# Fitting an antibody to a strand and helix of Prp

An exposed β-strand offers backbone hydrogen bonds, but a binder must reach them while accommodating the side chains around it. This site on the ribosomal processing cysteine protease Prp, from a candidate-phyla bacterium, mixed strands, helix and loops, with charged and nonpolar groups side by side. The binder was an antibody Fv. All structures and binding effects here were a model's estimates, and none was measured.

Target: MVEVFFPRPVGTRLRLKVTGHARADTKGKDPVCAAVSALVQIFLGGMEREVQATVEGIFEEGLCDVQVAVKPSRQAEFTAISRVFRFGFEKLAQDYPSHIRIVN

Starting binder: VH: EVQLVESGGGLVQPGGSLRLSCAASGFTFNRGYTHWVRQAPGKGLEWVASINLRWGSTSYADSVKGRFTISADTSKNTAYLQMNSLRAEDTAVYYCARGSGTGGVYLANAMAYWGQGTLVTVSS VL: DIQMTQSPSSLSASVGDRVTITCRASQSIWDFLAWYQQKPGKAPKLLIYSTDRLQSGVPSRFSGSRSGTDFTLTISSLQPEDFATYYCQQNDGGDITFGQGTKVEIK

A model of the two together, with the target as the first chain:
Amino acid sequence: MVEVFFPRPVGTRLRLKVTGHARADTKGKDPVCAAVSALVQIFLGGMEREVQATVEGIFEEGLCDVQVAVKPSRQAEFTAISRVFRFGFEKLAQDYPSHIRIVN
Amino acid sequence: EVQLVESGGGLVQPGGSLRLSCAASGFTFNRGYTHWVRQAPGKGLEWVASINLRWGSTSYADSVKGRFTISADTSKNTAYLQMNSLRAEDTAVYYCARGSGTGGVYLANAMAYWGQGTLVTVSS
Amino acid sequence: DIQMTQSPSSLSASVGDRVTITCRASQSIWDFLAWYQQKPGKAPKLLIYSTDRLQSGVPSRFSGSRSGTDFTLTISSLQPEDFATYYCQQNDGGDITFGQGTKVEIK
Repeated sequence: MVEVFFPRPVGTRLRLKVTGHARADTKGKDPVCAAVSALVQIFLGGMEREVQATVEGIFEEGLCDVQVAVKPSRQAEFTAISRVFRFGFEKLAQDYPSHIRIVN
Repeated sequence: EVQLVESGGGLVQPGGSLRLSCAASGFTFNRGYTHWVRQAPGKGLEWVASINLRWGSTSYADSVKGRFTISADTSKNTAYLQMNSLRAEDTAVYYCARGSGTGGVYLANAMAYWGQGTLVTVSS
Repeated sequence: DIQMTQSPSSLSASVGDRVTITCRASQSIWDFLAWYQQKPGKAPKLLIYSTDRLQSGVPSRFSGSRSGTDFTLTISSLQPEDFATYYCQQNDGGDITFGQGTKVEIK
């Protein structure tokens, strides 16, 4: 079971946590784990590139636990991107309810 | 083994220029942030500049904006600090530092890896 | 900009003592706070990142905590190798700021 914690941002900040990722099978071979991993990596990389977000924490096999911050001038973009990706995780959980759970 | 080695420090007159290098080894030098941090003799740590190696974005402390330029050449595994219009207050040991290396910990601005520093002295 | 007020500027302690060092942020920085140890003539060494996460290879006698905008580094039982200067660092969403440092000296 992959558990995803992806709440709404508080102003310019967000805590993201994903656990149980990549442990269910051979590393990187599970389609569900691959989809979750892709969303996490694109979210964090996109935030860093497009809105100069600060990302800090743990990102390793079976555990992503990071905090993300942006400057106030980028808050609107940060919020919009966060909404799109929260929808993405919610959609994955709807499509794979026996493998992904949202724990917000 | 992650290693960072600074070079290019020395004695320079006020108003002069100097280019520092930070040579990296033991990891792929193509993502994460590299920072310059300085420490004046007997003083504390002061952040100077940062560059994101993947995206190329840069940031600077107010004390050096317009005078210093951070850059990187990922093909040479090297970051640089071009220092122009040097002042006596720029005298310090300059450290190259970064948060990312080979582990599963991603740190944009906390600095897990440091070089040993290179001394810059700005004096007439 | 965010100002970091570190206290005390120095302290004297004996081996085995519990030592605490405090940094106060001028505004909320969530958990974007790191602690460093530096010995004379050496580069700083990261001890703790994200307020309370111990860097790999750092002894468990080091811990970090937060109450609001007050951040604390604790050494539960001071060892001879812990006599050094300690710096906090905020790294929240922008410029990087270090505290002024705390020198821990042998009593």

Numbering runs sequentially along each chain, not by an antibody scheme. Binder residues are marked heavy-chain or light-chain, and unmarked residues belong to the target. Each mutant was built from, and compared with, the best design so far, called the parent.

Initially, heavy-chain CDR-H2 met the helix at E48 and R49, while CDR-H3 paired with the backbone of V55, G57 and F59. The light chain covered the neighboring surface, including R13, E56 and A69.

## 1. Heavy-chain Y33E + light-chain F32V

Under these changes, predicted affinity fell sharply. Light-chain F32, in CDR-L1, had rested against T54, E56, Q67, V68 and A69, whereas heavy-chain Y33 only grazed E48 and A53. The mutant could not be placed reliably, so losing the ring's broad contact, or putting an acid near E48, remained only possible causes.

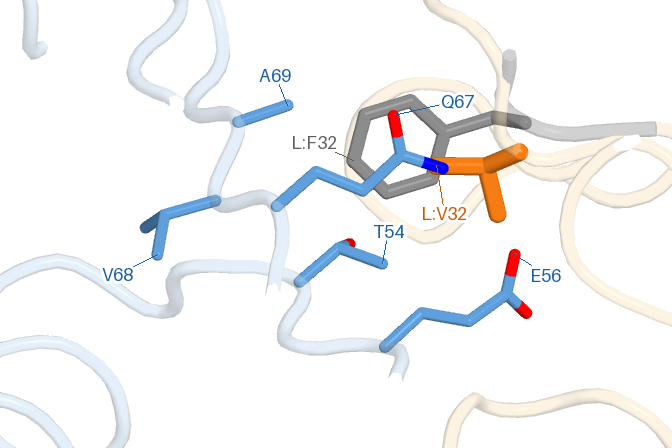
Light-chain F32V laid onto the parent's pose near T54, E56, Q67 and A69, with the old side chain gray, the new orange and target residues blue. These views use one predicted model apiece and draw its polar contacts as dashes; only those that persist from model to model count as bonds in the text.

## 2. Light-chain W30L + R53S

Binding after this pair was predicted to weaken. Light-chain W30 had covered V10, R13, L14 and R15, but leucine merely brushed T12, A69 and V70. In CDR-L2, serine gave up the arginine's D65 salt bridge and I58 packing. Relieving a like-charge approach to R15 apparently did not compensate.

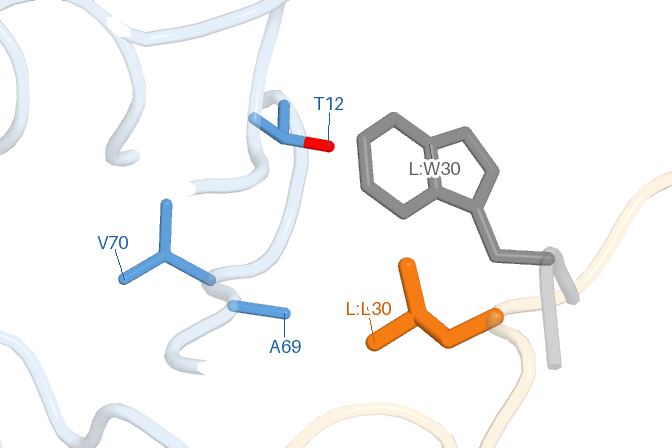
Light-chain W30L beside T12, A69 and V70.

## 3. Heavy-chain Y33K + light-chain D92L

Put simply, this mutant was expected to stick more tightly, and it became the parent. Light-chain position 92, in CDR-L3, traded a salt bridge with R13 for packing against A69, V70 and K71. The pose shifted, and light-chain D31 took over R13. Heavy-chain K33 made no lasting contact, so leucine's nonpolar fit was the likelier contributor, though it was not tested alone.

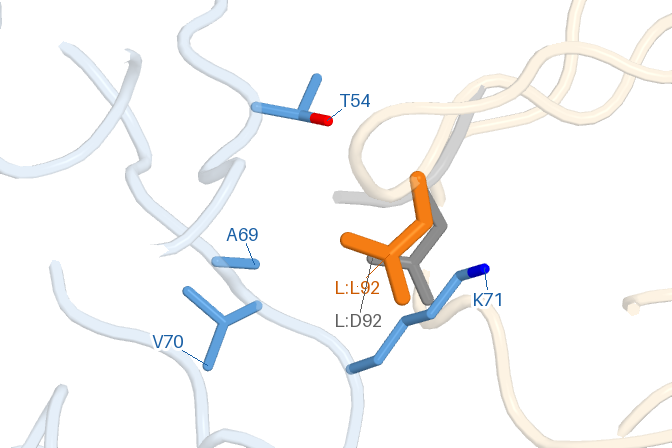
Light-chain D92L among T54, A69, V70 and K71.

## 4. Light-chain G93Q + D95W

For predicted binding, these CDR-L3 changes were detrimental. Glutamine preserved the glycine's backbone hydrogen bond to T54, but tryptophan gave up the aspartate's salt bridge with K71 and found no stable partner. Light-chain I2 also lost K71, suggesting that the grip around this lysine had loosened.

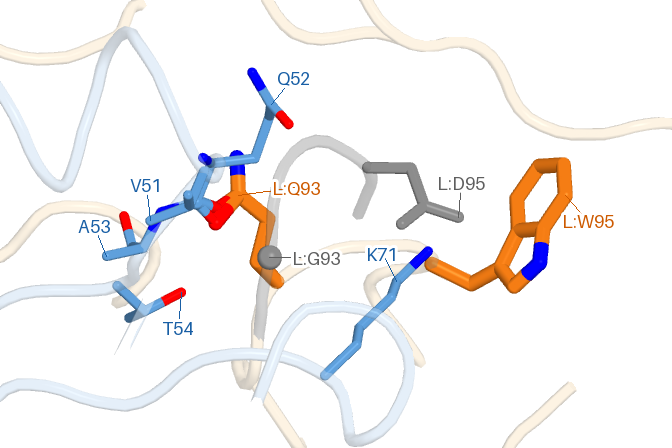
Light-chain G93Q + D95W near Q52, T54 and K71.

## 5. Light-chain S50I + G93N

Against the parent, this mutant lost on predicted binding. Light-chain S50, in CDR-L2, had hydrogen-bonded to E56; isoleucine could only pack against E56 and Q67, plausibly a poor exchange beside a carboxylate. Light-chain N93 kept the backbone bond to T54 and touched K71, but light-chain L92 slipped off A69.

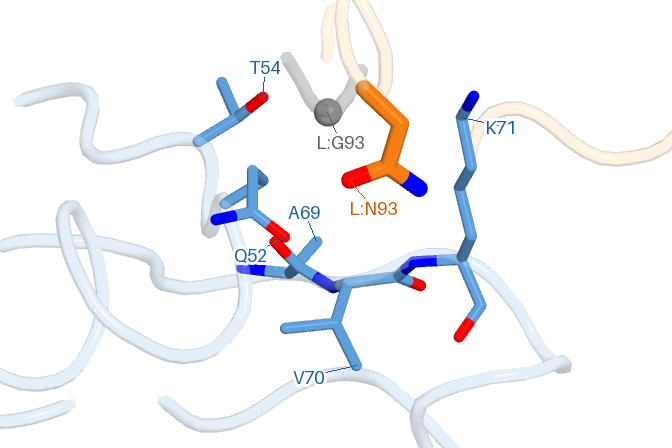
Light-chain G93N near Q52, T54 and K71.

## 6. Heavy-chain R54L + light-chain L92G

Under this pair, computed affinity dropped steeply. Heavy-chain position 54, in CDR-H2, went from grazing Q41 to no consistent contact. Glycine at light-chain 92 removed the packing on A69, V70 and K71, and the pose moved. That larger loss suggested the leucine had been an anchor.

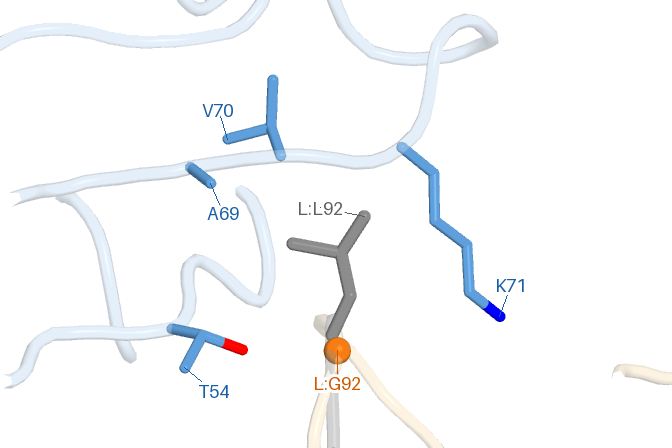
Light-chain L92G beside T54, A69, V70 and K71.

## 7. Light-chain W30F + N91S

Modelled binding after these changes improved, and both were carried forward. Phenylalanine gave up the tryptophan's hydrogen bond to T12, but kept R13 and added A69, perhaps because the smaller ring fitted between them. Light-chain S91 retained the backbone bond to T54, and light-chain G94 gained one with Q52. Either change could have been responsible.

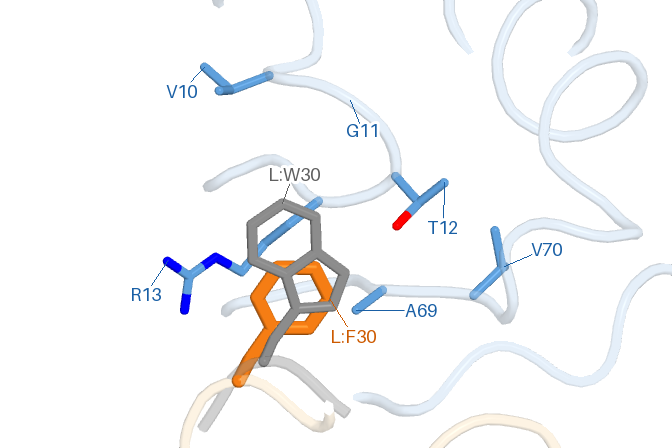
Light-chain W30F near T12, R13 and A69.

## 8. Heavy-chain R54Y + L107I

This pair was predicted to make the binder hold more tightly, giving a new parent. Heavy-chain R54 had come to rest on F59; tyrosine kept that contact and both packed against and hydrogen-bonded to Q41. A ring with a polar tip seemed well suited to this aromatic and amide pair. In CDR-H3, isoleucine packed on E56, which leucine had only skimmed. Heavy-chain W55 also gained a bond to Q41.

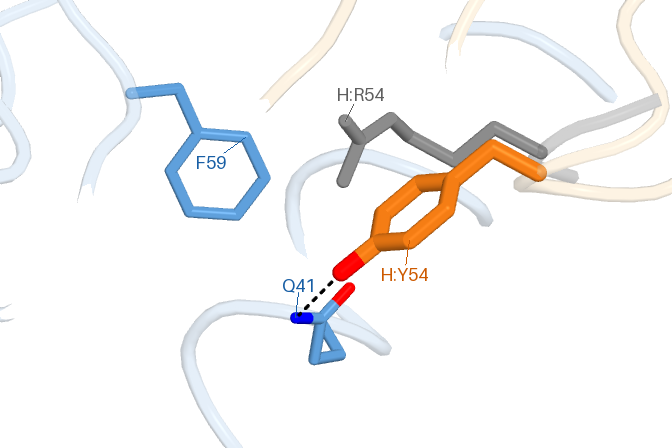
Heavy-chain R54Y with Q41 and F59.

## 9. Heavy-chain I107L + light-chain F30L

For binding, these changes were modelled as harmful. Heavy-chain L107 left E56 for V55, F59 and the G57 backbone, while heavy-chain Y54 and W55 lost their bonds to Q41. Light-chain L30 kept R13 but lost A69. The new strand contacts apparently failed to offset those losses.

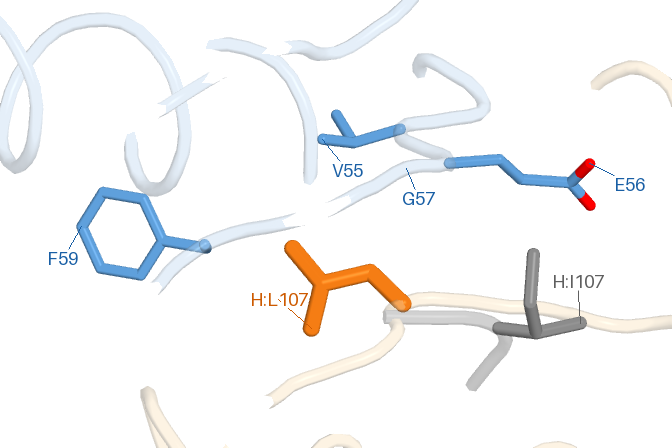
Heavy-chain I107L along V55, E56, G57 and F59.

## 10. Heavy-chain G56W + V105K

Against the parent, this mutant roughly tied on predicted binding and was not kept. Heavy-chain position 56 only grazed R49 before and after, and heavy-chain 105 stayed at the fringe near G57. Neither side chain engaged much, which probably explained why added bulk and charge were tolerated.

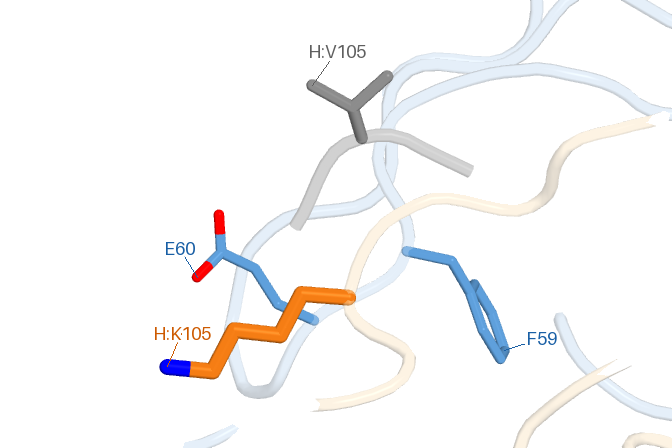
Heavy-chain V105K near F59 and E60.

## 11. Light-chain D31T + D95E

Under these changes, predicted affinity held about steady, and the parent stayed. Threonine lost the aspartate's hydrogen bond to Q67, while light-chain E95 preserved the K71 salt bridge and added packing there. Either acid seemed able to serve K71, and the Q67 bond was dispensable or compensated.

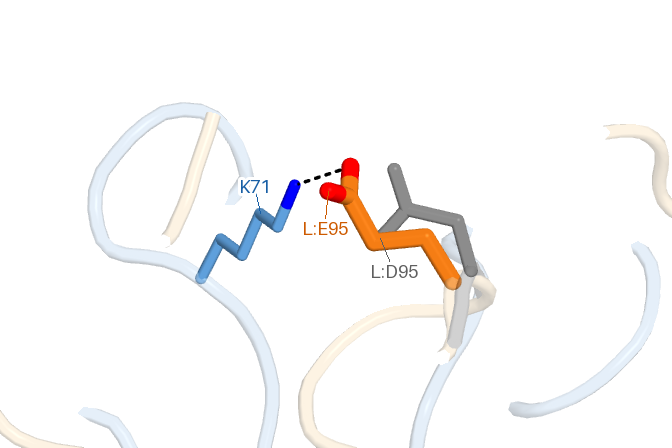
Light-chain D95E with K71.

## 12. Heavy-chain W55Y + Y106G

Binding after this pair was computed to decline. Heavy-chain Y55 still covered L44 and G45 but lacked the tryptophan's E48 packing and Q41 bond. Heavy-chain G106 lost the tyrosine's packing on V55 and F59, along with its backbone bond to G57. The ring may have held that backbone in place.

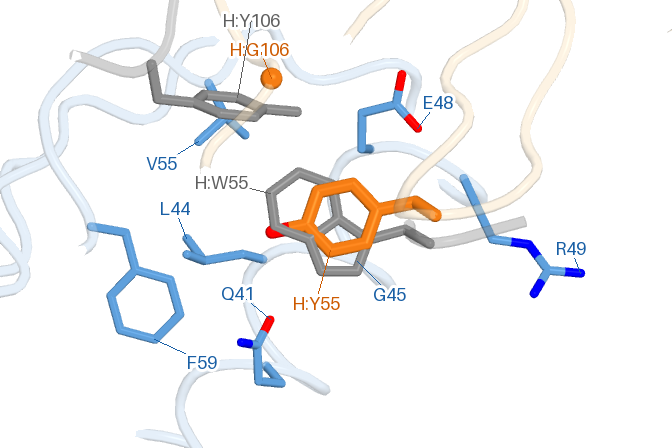
Heavy-chain W55Y + Y106G near Q41, L44, E48, V55 and F59.

## 13. Heavy-chain G104H + light-chain F30I

In short, this mutant was expected to stick less tightly. Heavy-chain G104, in CDR-H3, had paired with the F59 backbone; histidine replaced that with a hydrogen bond to E60. Glycine's compactness may have permitted the close approach. Light-chain I30 kept R13 but missed A69, as leucine had in mutant 9.

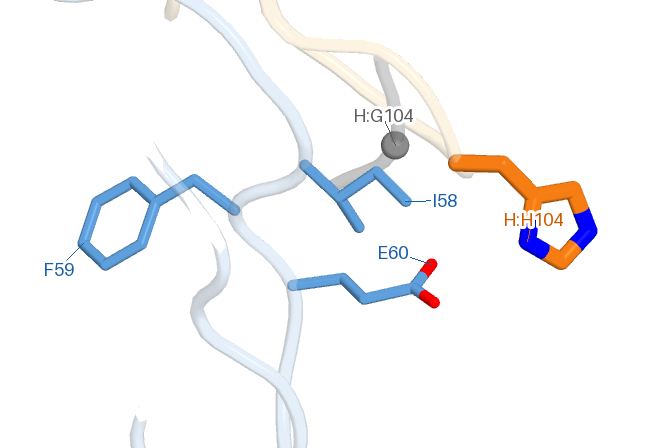
Heavy-chain G104H beside I58, F59 and E60.

## 14. Heavy-chain N52F + light-chain F30I

For predicted binding, this combination was unfavorable. Heavy-chain N52, in CDR-H2, had hydrogen-bonded to and packed against E48. Phenylalanine, with no side-chain donor, scarcely reached it. Light-chain I30 again lacked A69, so the cost could not be divided between the changes.

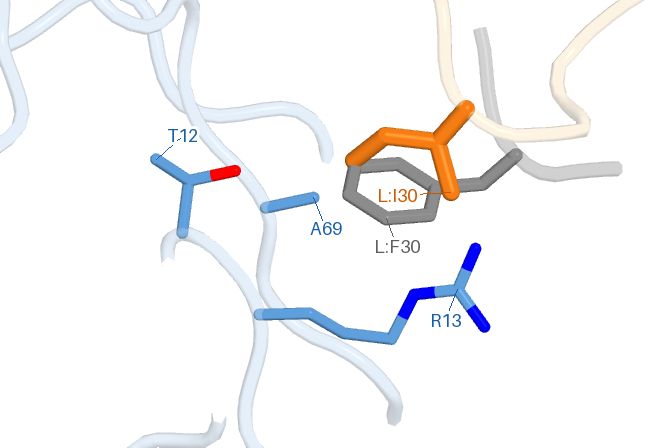
Light-chain F30I near T12, R13 and A69.

## 15. Heavy-chain G104R + light-chain L92D

Against the parent, this mutant lost heavily on modelled binding. Heavy-chain R104 formed a salt bridge with E60 but sacrificed the F59 backbone bond. Light-chain D92 shed the leucine's packing on A69, V70 and K71 without recovering its original bridge to R13. A new ion pair seemed poor compensation for close fit.

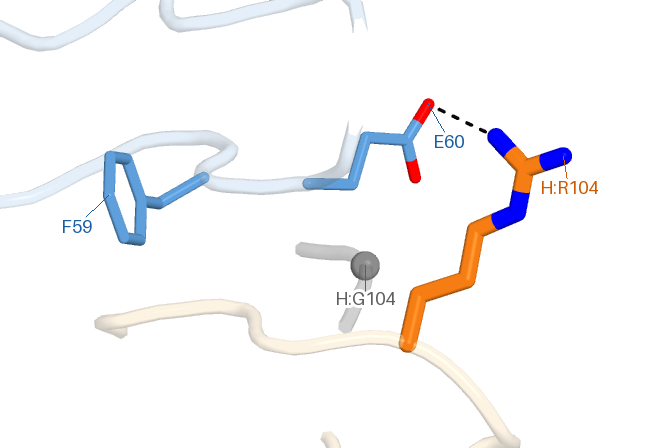
Heavy-chain G104R with F59 and E60.

## 16. Light-chain F30L + L92F

Under this swap, predicted affinity plunged. Light-chain L30 again lost A69, and contacts with Q41 and Q67 disappeared elsewhere. Yet light-chain F92 still packed against A69, V70 and K71, so the contacts did not readily explain so large a drop. The ring may have fitted less comfortably than leucine.

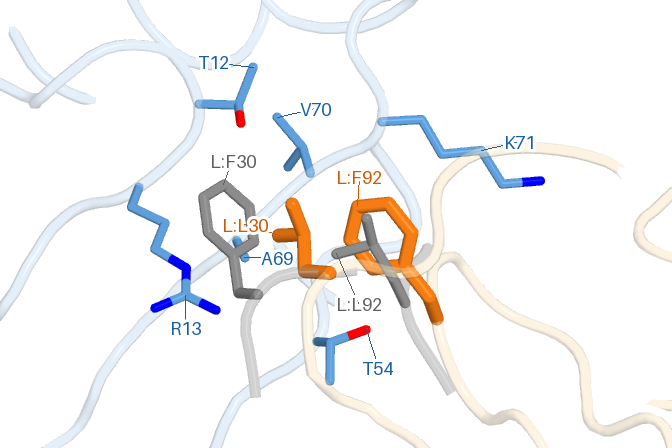
Light-chain L92F + F30L near R13, A69, V70 and K71.

## 17. Heavy-chain G104Y + light-chain F32R

Predicted binding after these changes was greatly reduced. Heavy-chain Y104 packed on F59 but, like histidine and arginine, lost the backbone bond. Light-chain R32 gained a salt bridge with E56 and bonds to the T54 and Q67 backbones, but packed only on E56. Those polar gains may not have repaid the cost of shedding water.

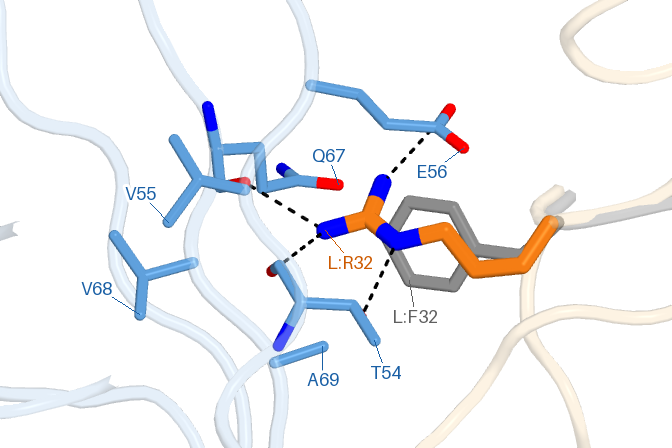
Light-chain F32R among T54, E56, Q67 and A69.

## 18. Light-chain F32Y + G93P

Put simply, this mutant was expected to bind far more weakly. Light-chain Y32 retained only E56 of the phenylalanine's partners. Light-chain P93 packed on V70 and K71 but lost the backbone bond to T54, consistent with proline's missing amide hydrogen. The pose shifted, and either the added hydroxyl or the stiffened loop might have been responsible.

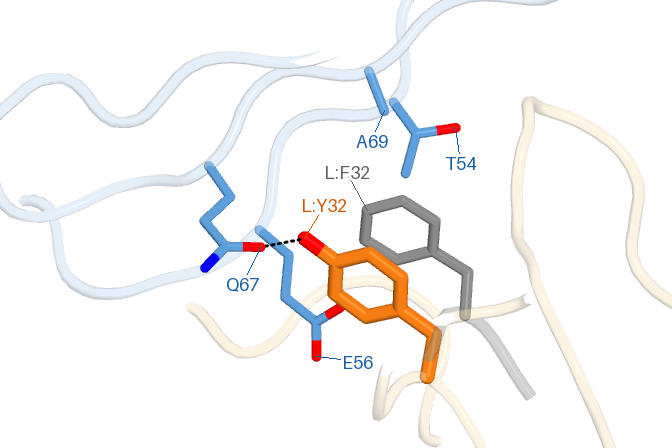
Light-chain F32Y among T54, E56, Q67 and A69.

## What the predictions favored

Mutant 8 was the best design overall, with a confidently modelled interface and predicted binding far above the start. It carried heavy-chain Y33K + R54Y + L107I and light-chain W30F + N91S + D92L.

Final binder: VH: EVQLVESGGGLVQPGGSLRLSCAASGFTFNRGKTHWVRQAPGKGLEWVASINLYWGSTSYADSVKGRFTISADTSKNTAYLQMNSLRAEDTAVYYCARGSGTGGVYIANAMAYWGQGTLVTVSS VL: DIQMTQSPSSLSASVGDRVTITCRASQSIFDFLAWYQQKPGKAPKLLIYSTDRLQSGVPSRFSGSRSGTDFTLTISSLQPEDFATYYCQQSLGGDITFGQGTKVEIK

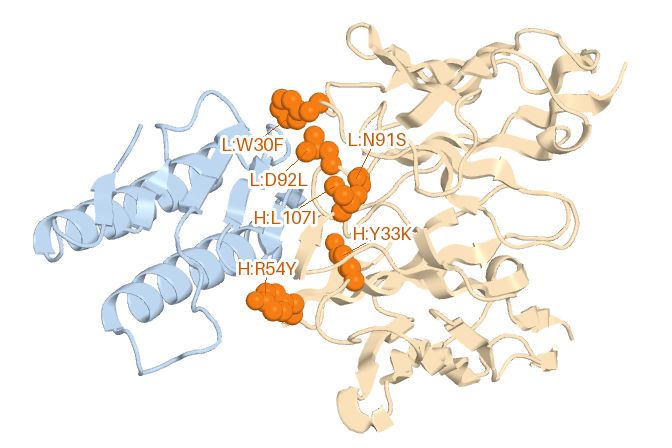
The final complex, with the target pale blue, the binder pale orange and side chains that differ from the start as orange spheres.

Changes always came in pairs, so preferences at single positions remained inferences. At the helix, the predictions favored a donor at heavy-chain 52 for E48, tyrosine at 54 for Q41 and F59, and tryptophan at 55 across Q41, L44, G45 and E48. Along the strand, they favored heavy-chain G104 for backbone pairing with F59, Y106 over V55 and F59, and I107 against E56.

On the light chain, they favored phenylalanines at 30 and 32 and leucine at 92, all converging on A69. Serine at 50 suited E56, glycine at 93 suited the approach to T54, and an acid at 95 suited K71. Heavy-chain 56 and 105 and light-chain 31 appeared tolerant.

The predictions argued against side chains at heavy-chain 104, aliphatic residues at light-chain 30, and replacing light-chain F32 or L92, even where a new salt bridge formed.